Mutating a nanobody against 2-C-methyl-D-erythritol 2,4-cyclodiphosphate synthase

The nanobody covers a patch of helix and adjoining loop on 2-C-methyl-D-erythritol 2,4-cyclodiphosphate synthase from Spirochaetota. All structures and outcomes here are computed rather than measured, with each effect judged by comparing modelled interfaces.

Target sequence: MYTGLGYDIHKLVRNRKFILGNIEIPYSKGFLAHSDGDVLIHALIDALLGAGGFGDIGSYFPDNDPAYKGIDSSLLLQKTMTMLTNEKYQLINIDATIICQKPKIGTYKDIIKEKLSQLTGLPKERISIKGKTKECMDSAGKGKAVEVFCAVLIKRGE

Starting nanobody: QVQLVESGGGLVQAGGSLRLSCAASRRGVLFVIVAWFRQAPGKEREFVAKIYLNGKTTTYGDSVKGRFTISRDNAEYLVYLQMDSLKPEDTAVYYCAAVDRSSESNSESVFDYWGQGTQVTVSS

In silico complex, binder last:
């Protein structure tokens, strides 16, 4: 059994879409990023790469690489899952904490779990999504950014 | 095992159009770069076009700019080469090639995976 911990933060700006867990959530702001800025999927990729001993997301999907400009982050997750499968790793569970003052994400948690289940093959019952507001402290608490911490457990099947 | 499969080649008159397709031999494979090369009889293999994983970043060889368009459908794991305003000089075997990393080079040595090729013949 191997654990991975991932983290990501993206600034919220006008004229960008708010895409979280591959779900577009209506809001006046979205993520400033080279890709679509999906901070939940990015933290999940970071956790998966860490658990597999591959390194971090920036090493595999650099912000300056034209291949990833504007890309749907689910494609990056697909590539990461293929890397794990090629090394005979099996994903066991996902536990993510999303620090987001606005918009409120509570009503979207179940559809996000469904989408992550489709993208990873992991049953929804093995995916936990928790929301926090950070009590209006720092950039995430002041609505200027969204942070995600993501933990995963994997096992090697051979 | 990964294997690229080209289709859509054939005989076409000058001024005509043809669309080539490239599929991986194994479903579910998305490559960072997919490219088309071509080789006419007695000539070196020549870069035609490439497309990156985002489906938006493309590069073309000088001899085909404005006439050929590369595109990809990541949901279907397909890459296309639309060839318009075809000339007899476009007659060649067209090869699909891919690599699972980014590169600015158009050299054939960059690409790890190759198809068997499909013949395109443009008659005058």
């Amino acid at each position: 059994m191997y654990t991975g911990l991932g983290y990501d933060i993206h600034k919220l700006v006008r004229n960008r879409k708010f895409i979280l867990g591959n779900i577009e959530i209506p809001y006046s702001k979205g993520f400033l990023a080279h890709s679509d800025g999906d901070v939940l999927i990015h933290a999940l990729i970071d956790a998966l790469l860490g658990a597999g001993g591959f390194g971090d997301i920036g090493s595999y999907f650099p912000d300056n690489d034209p291949a990833y400009k504007g890309i749907d982050s689910s494609l990056l997750l697909q590539k990461t899952m293929t890397m794990l499968t090629n090394e005979k790793y099996q994903l066991i569970n996902i536990d993510a904490t999303i620090i987001c003052q606005k918009p409120k994400i509570g009503t979207y948690k179940d559809i996000i779990k469904e989408k992550l289940s489709q993208l990873t093959g992991l049953p929804k019952e093995r995916i936990s999504i928790k929301g926090k507001t950070k009590e209006c402290m720092d950039s995430a608490g002041k609505g200027k950014a969204v942070e995600v911490f993501c933990a995963v457990l994997i096992k090697r099947g051979e | 095992q990964v294997q690229l499969v080209e289709s859509g080649g054939g005989l076409v008159q000058a001024g005509g159009s043809l669309r080539l397709s490239c599929a991986a031999s194994r479903r579910g494979v998305l490559f960072v770069i997919v490219a088309w090369f071509r080789q006419a009889p007695g000539k070196e293999r020549e870069f035609v076009a490439k497309i990156y994983l985002n489906g938006k970043t493309t590069t073309y060889g000088d001899s085909v700019k404005g006439r050929f368009t590369i595109s990809r459908d990541n949901a279907e794991y397909l890459v296309y080469l639309q060839m318009d305003s075809l000339k007899p000089e476009d007659t060649a075997v067209y090869y699909c090639a891919a690599v699972d990393r980014s590169s600015e080079s158009n050299s054939e040595s960059v690409f790890d995976y190759w198809g068997q090729g499909t013949q395109v013949t443009v008659s005058s």

Numbering runs sequentially along each chain and follows no antibody scheme. At the outset, the binder's CDR2 loop lies against target Pro66, Ala67, Lys69 and Ile71, while CDR1 meets the target helix at Gln78 and Lys79. In CDR3, binder Asp100 forms a salt bridge with target Lys79, and binder Ser102 hydrogen-bonds to target Asp65. Each mutant is made from, and compared with, the best design so far, called the incumbent. All mutations are in the binder.

What happens when Arg27Tyr and Val29Phe put two aromatic rings into CDR1?

Prediction: The mutant is a better predicted binder and becomes the incumbent. Neither position holds a steady contact with the target before or after, so contacts do not explain the gain, and neither mutation can be credited alone.

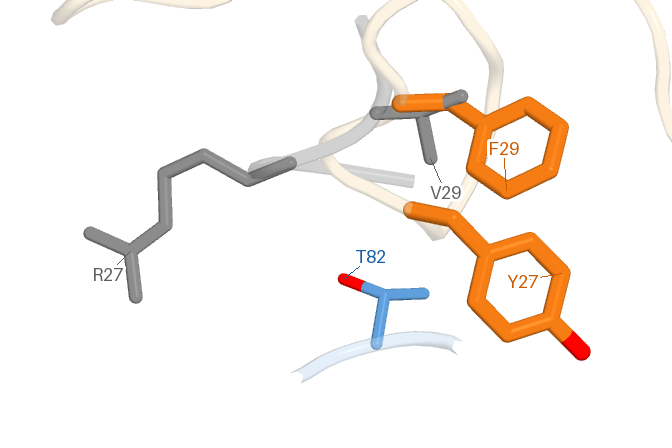
Arg27Tyr and Val29Phe are shown with target Thr82, with old side chains in gray, new ones in orange and the target in blue. The close-ups each come from a single predicted structure, whose polar contacts are dashed; the text counts only contacts that most of the models share.

How does the CDR2 pair Tyr52Arg and Leu53Phe fare?

Prediction: It is predicted to bind far worse. In the incumbent, Tyr52 rests on target Pro66 and Ala67, and Leu53 on target Ile71 and Lys79. The mutant cannot be placed reliably on the target, so its contacts are unknown. A charge facing a nonpolar patch, extra bulk at 53, or both may be responsible.

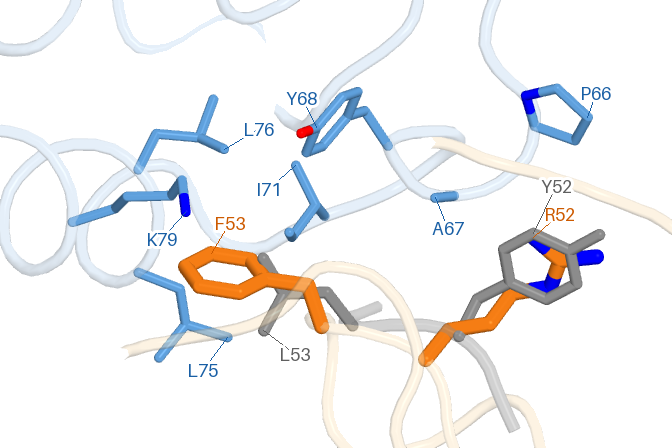
Tyr52Arg and Leu53Phe appear with target residues including Pro66, Ala67, Ile71 and Lys79.

What do Ser102Thr and Ser107Asp do in CDR3?

Prediction: The calculation strongly disfavors them. Beforehand, Ser102 hydrogen-bonds to target Asp65 and Ser107 has no lasting contact; afterwards, the binder's placement is too uncertain to interpret. Position 102 is the likelier cause because it touches the target, but this pair alone cannot establish that.

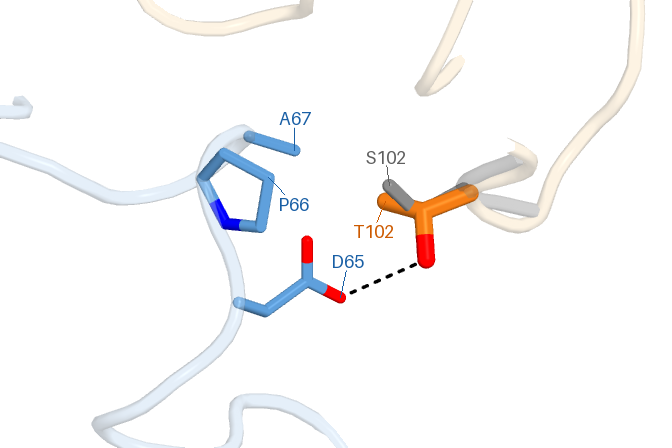
Ser102Thr is drawn with target Asp65, Pro66 and Ala67.

What does Ser107Asp do by itself?

Prediction: It is predicted to be tolerated, with about no change, and the incumbent stays. Neither side chain at this CDR3 position engages the target. That points to Ser102Thr as the source of the preceding loss. Threonine keeps a hydroxyl, but its added methyl may spoil the approach to target Asp65.

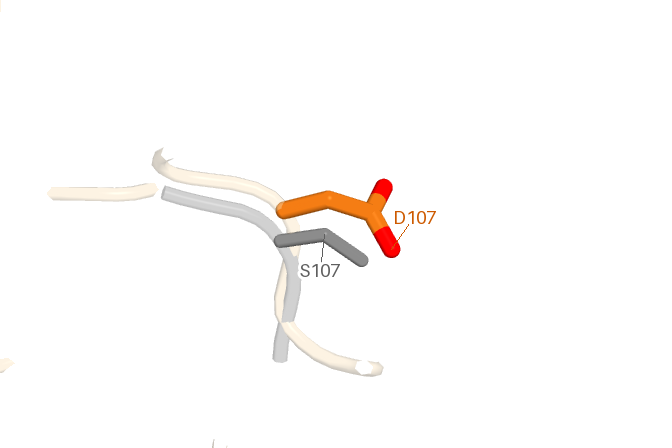
Ser107Asp is shown with no target residue close enough to draw.

What follows from Leu30Phe and Val34Met in CDR1?

Prediction: This mutant is a far better predicted binder, and both mutations are carried forward. Leu30 lies against target Gln78 and makes a backbone hydrogen bond to target Lys79. Phe30 keeps that bond and spreads over Gln78, Lys79 and Thr82. Binder Tyr27 now reaches target Thr82 and Asn86, although binder Leu53 loses its contact with Lys79. The broad ring plausibly covers the carbon-rich parts of these polar helix residues better than leucine can. Position 34 has no steady contact either way, but an indirect contribution remains possible.

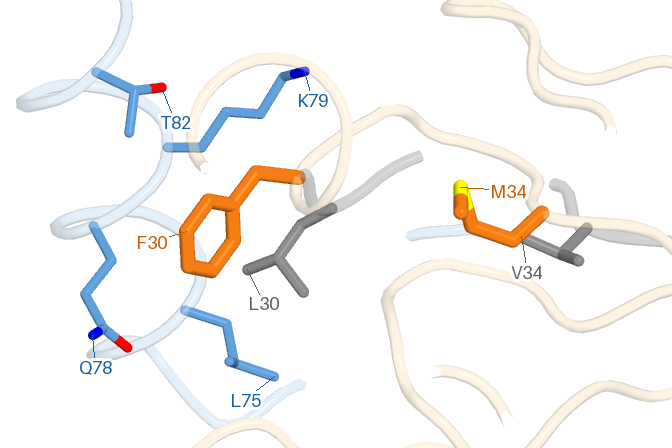
Leu30Phe and Val34Met appear with target Leu75, Gln78, Lys79 and Thr82.

How does shortening a CDR1 side chain with Ile33Ala affect the design?

Prediction: The mutation is predicted to be advantageous and joins the incumbent. Neither isoleucine nor alanine has a stable contact with the target here, so the contacts offer no explanation. The smaller residue might let the loop settle differently.

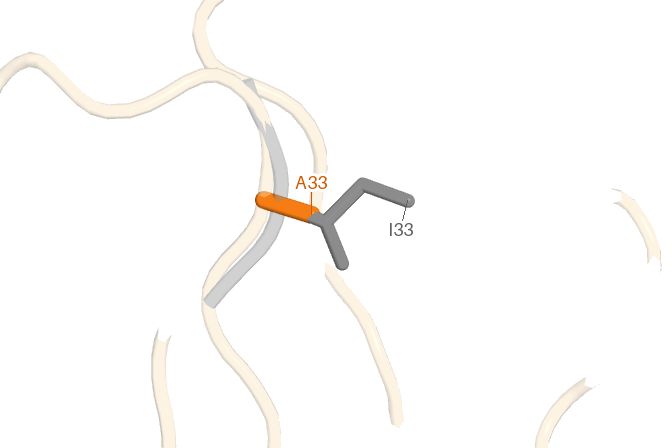
Ile33Ala is shown without target residues, as none lies near enough.

What is the effect of Arg101Lys with Ser102Gly in CDR3?

Prediction: The result is a far poorer predicted binder. Position 101 has no steady partner as arginine or lysine. Glycine at 102 has no hydroxyl and loses the hydrogen bond to target Asp65, and binder Thr57 also loses its bond to the backbone of target Pro66. These missing polar links are the likely cause, though the mutations are not separated.

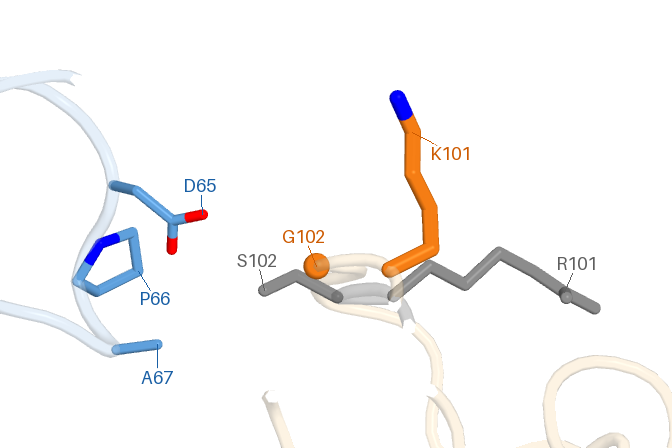
Arg101Lys and Ser102Gly are drawn with target Asp65, Pro66 and Ala67.

What does the calculation make of Val32Phe in CDR1?

Prediction: It is predicted to be highly damaging. Val32 only grazes target Ala67, Tyr68 and Lys79, whereas Phe32 presses on Ala67. A firmer contact need not be a gain: the ring may be too large for the space between the two proteins.

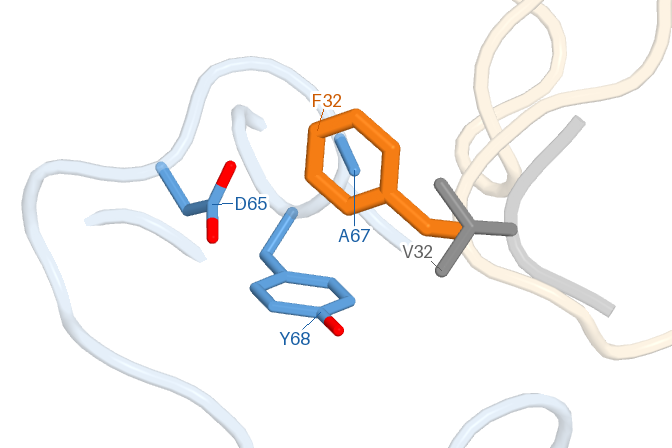
Val32Phe appears with target Asp65, Ala67 and Tyr68.

How do Tyr52Leu in CDR2 and Arg101Lys in CDR3 behave together?

Prediction: The mutant is predicted to bind about as well as the incumbent, which is retained. Leu52 covers target Pro66 and Ala67 as tyrosine does, suggesting that nonpolar packing matters more here than the ring or its hydroxyl. Position 101 again makes no steady contact. The bond from binder Thr57 to target Pro66 is lost here too, so the earlier drop with Arg101Lys and Ser102Gly probably reflects the missing serine.

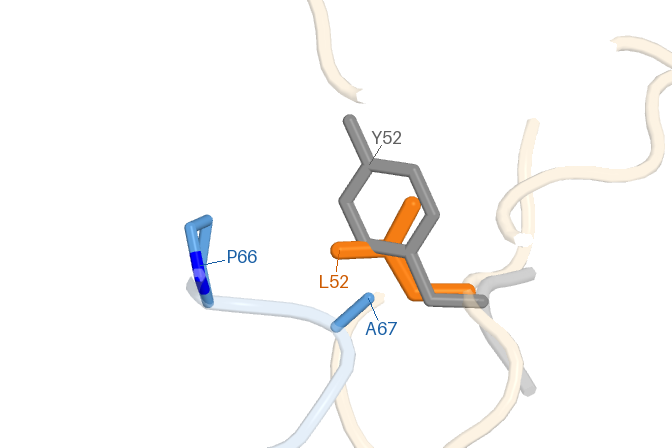
Tyr52Leu is shown with target Pro66 and Ala67.

What comes of pairing Val32Thr in CDR1 with Ser102Gln in CDR3?

Prediction: The pair is disfavored by the calculation. Thr32, similar in shape to valine, keeps the same faint contact with target Ala67, Tyr68 and Lys79. Gln102 leans on target Asp65 and Pro66 without serine's hydrogen bond. Glutamine may be too long to form that bond, although a cost from added polarity at 32 cannot be excluded.

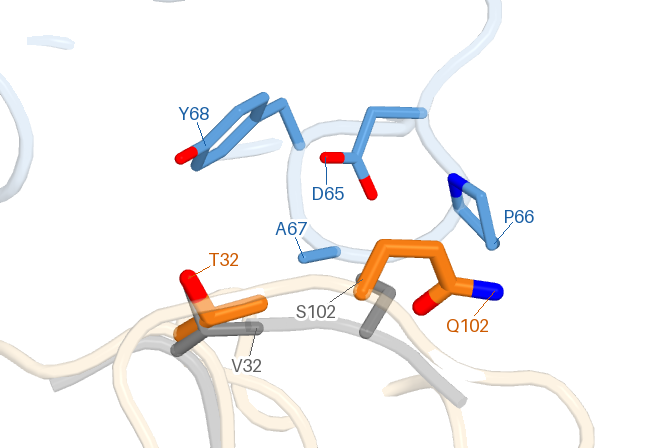
Val32Thr and Ser102Gln are drawn with target Asp65, Pro66, Ala67 and Tyr68.

What happens when Tyr27Phe removes a hydroxyl from CDR1?

Prediction: Modelled binding is essentially unchanged, and the incumbent keeps Tyr27. Both rings sit against target Thr82 and Asn86, which suggests that the ring provides the contact and the hydroxyl adds little.

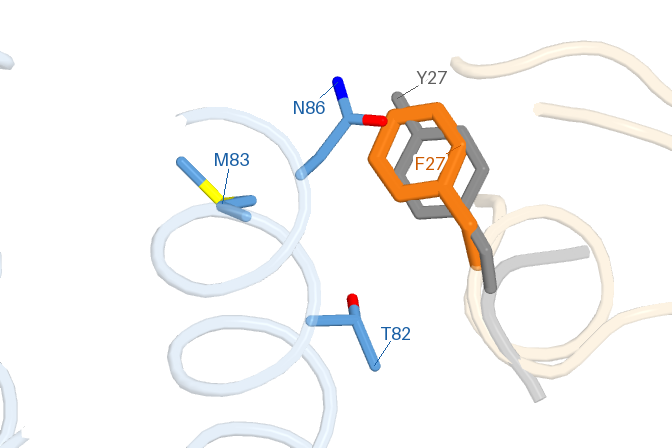
Tyr27Phe appears with target Thr82, Met83 and Asn86.

How does the design respond to Tyr52Lys in CDR2 and Ser102Tyr in CDR3?

Prediction: It is predicted to bind much worse. Lys52 retains the contact with target Ala67 but gives up Pro66. Tyr102 lies against target Asp65 and Pro66, replacing serine's hydrogen bond with bulk. Either change could contribute, since one puts a charge by a nonpolar patch and the other removes a polar link.

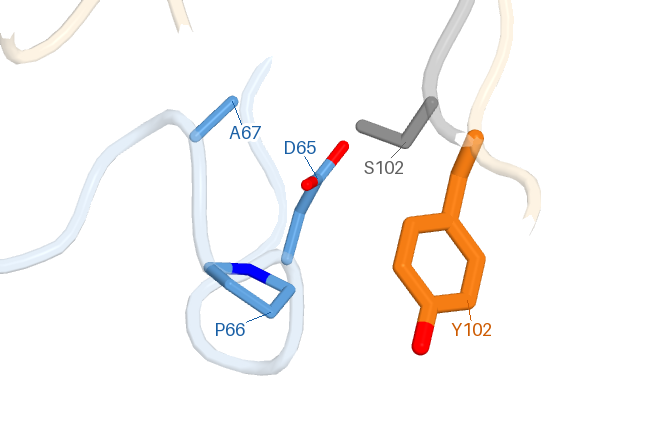
Ser102Tyr is shown with target Asp65, Pro66 and Ala67.

What results from the CDR1 reversion Phe30Leu combined with Ser107Asp in CDR3?

Prediction: This is a poorer predicted binder. Leu30 keeps the backbone bond to target Lys79 but packs only against Gln78, and binder Tyr27 loses target Thr82 and Asn86. A regained hydrogen bond from framework Tyr77 of the binder to Gln78 does not make up the difference. Because Ser107Asp makes no steady contact and is neutral alone, the loss probably comes from removing Phe30, which seems to help seat Tyr27.

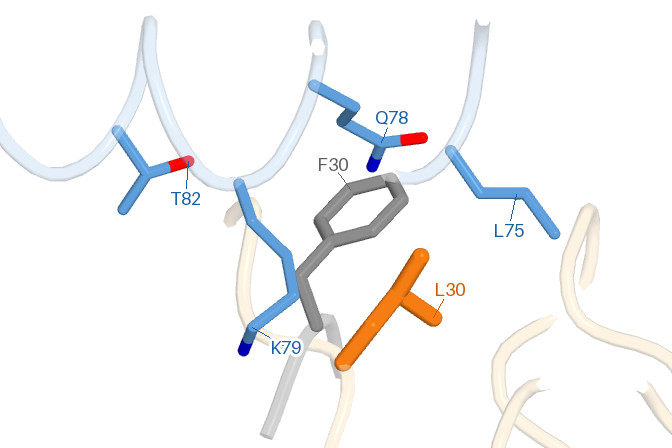
Phe30Leu is drawn with target Leu75, Gln78, Lys79 and Thr82.

What do Leu53Phe and Thr57Ile do to the CDR2 side of the interface?

Prediction: They are strongly disfavored by the calculation. Leu53 touches target Ile71, while Phe53 also reaches target Tyr68, Leu75 and Lys79. Ile57 rests on target Pro66 but cannot make threonine's hydrogen bond to its backbone. That bond disappears without evident cost in the Tyr52Leu mutant, and both mutants containing Phe53 fare badly, so crowding by the ring is a reasonable suspicion. Neither mutation is tested alone.

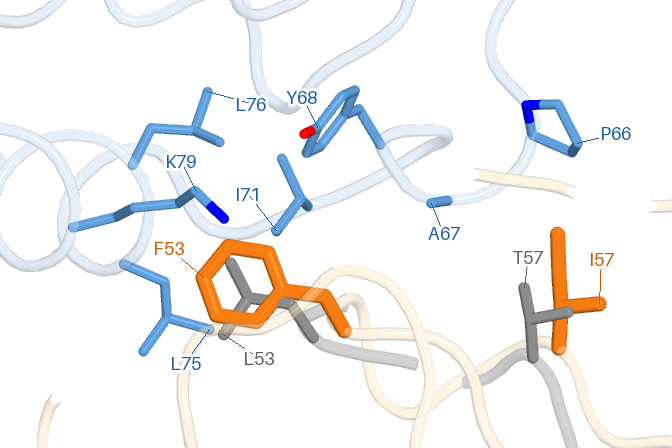
Leu53Phe and Thr57Ile appear with target residues including Pro66, Tyr68, Ile71, Leu75 and Lys79.

What happens when Tyr27Arg and Phe30Leu restore two starting residues in CDR1?

Prediction: The combination is predicted to be very damaging, and the incumbent stands. Arg27 lacks tyrosine's contacts with target Thr82 and Asn86. Leu30 keeps target Gln78 and the backbone bond to Lys79, but no longer packs against Lys79 or Thr82. The loss exceeds that of Phe30Leu with Ser107Asp, suggesting that tyrosine at 27 has value of its own. Contacts do not explain that difference, since position 27 disengages in both mutants.

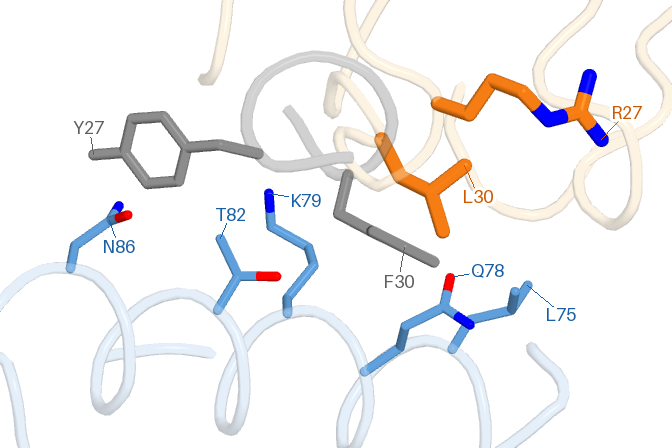
Tyr27Arg and Phe30Leu are shown with target Leu75, Gln78, Lys79, Thr82 and Asn86.

The best design overall carries Arg27Tyr, Val29Phe, Leu30Phe, Ile33Ala and Val34Met. It is a far better predicted binder than the starting nanobody, and its interface is modelled with confidence.

Final sequence: QVQLVESGGGLVQAGGSLRLSCAASRYGFFFVAMAWFRQAPGKEREFVAKIYLNGKTTTYGDSVKGRFTISRDNAEYLVYLQMDSLKPEDTAVYYCAAVDRSSESNSESVFDYWGQGTQVTVSS

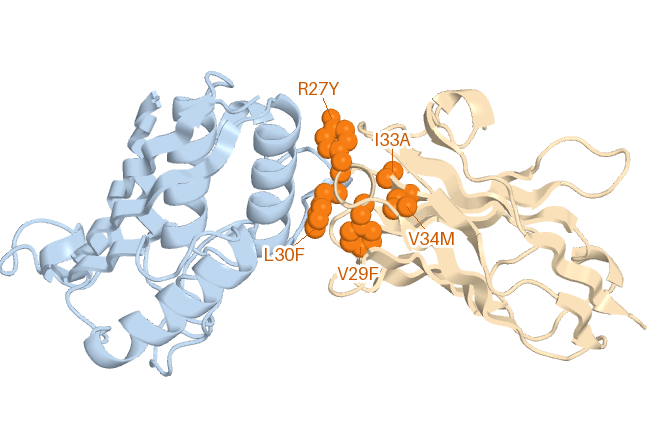
The whole final complex shows the target in pale blue and the binder in pale orange, with side chains that differ from the start as orange spheres.

Against the target helix from Gln78 to Asn86, the predictions favor aromatic side chains: phenylalanine at binder position 30, and tyrosine or phenylalanine at 27. Opposite target Asp65 they favor the small hydrogen-bonding Ser102, since every mutant that replaces it fares worse, though always alongside another mutation. Target Pro66 and Ala67 accept tyrosine or leucine at binder position 52, and target Ile71 is suited by binder Leu53. Alanine is favored over isoleucine at binder position 33 despite making no steady contact.

The modelled interface also includes hydrogen bonds from binder Asn54, Lys56 and Thr57 to the target backbone between Pro66 and Gly70, binder Asn74 against target Leu75, and the salt bridge from binder Asp100 to target Lys79. Of these binder positions, only 57 is varied. The predictions argue against a bulky ring at 32 and against replacing Ser102 or returning to leucine at 30. Less certainly, because the evidence comes from paired mutations, they also discourage a positive charge at 52 and phenylalanine at 53.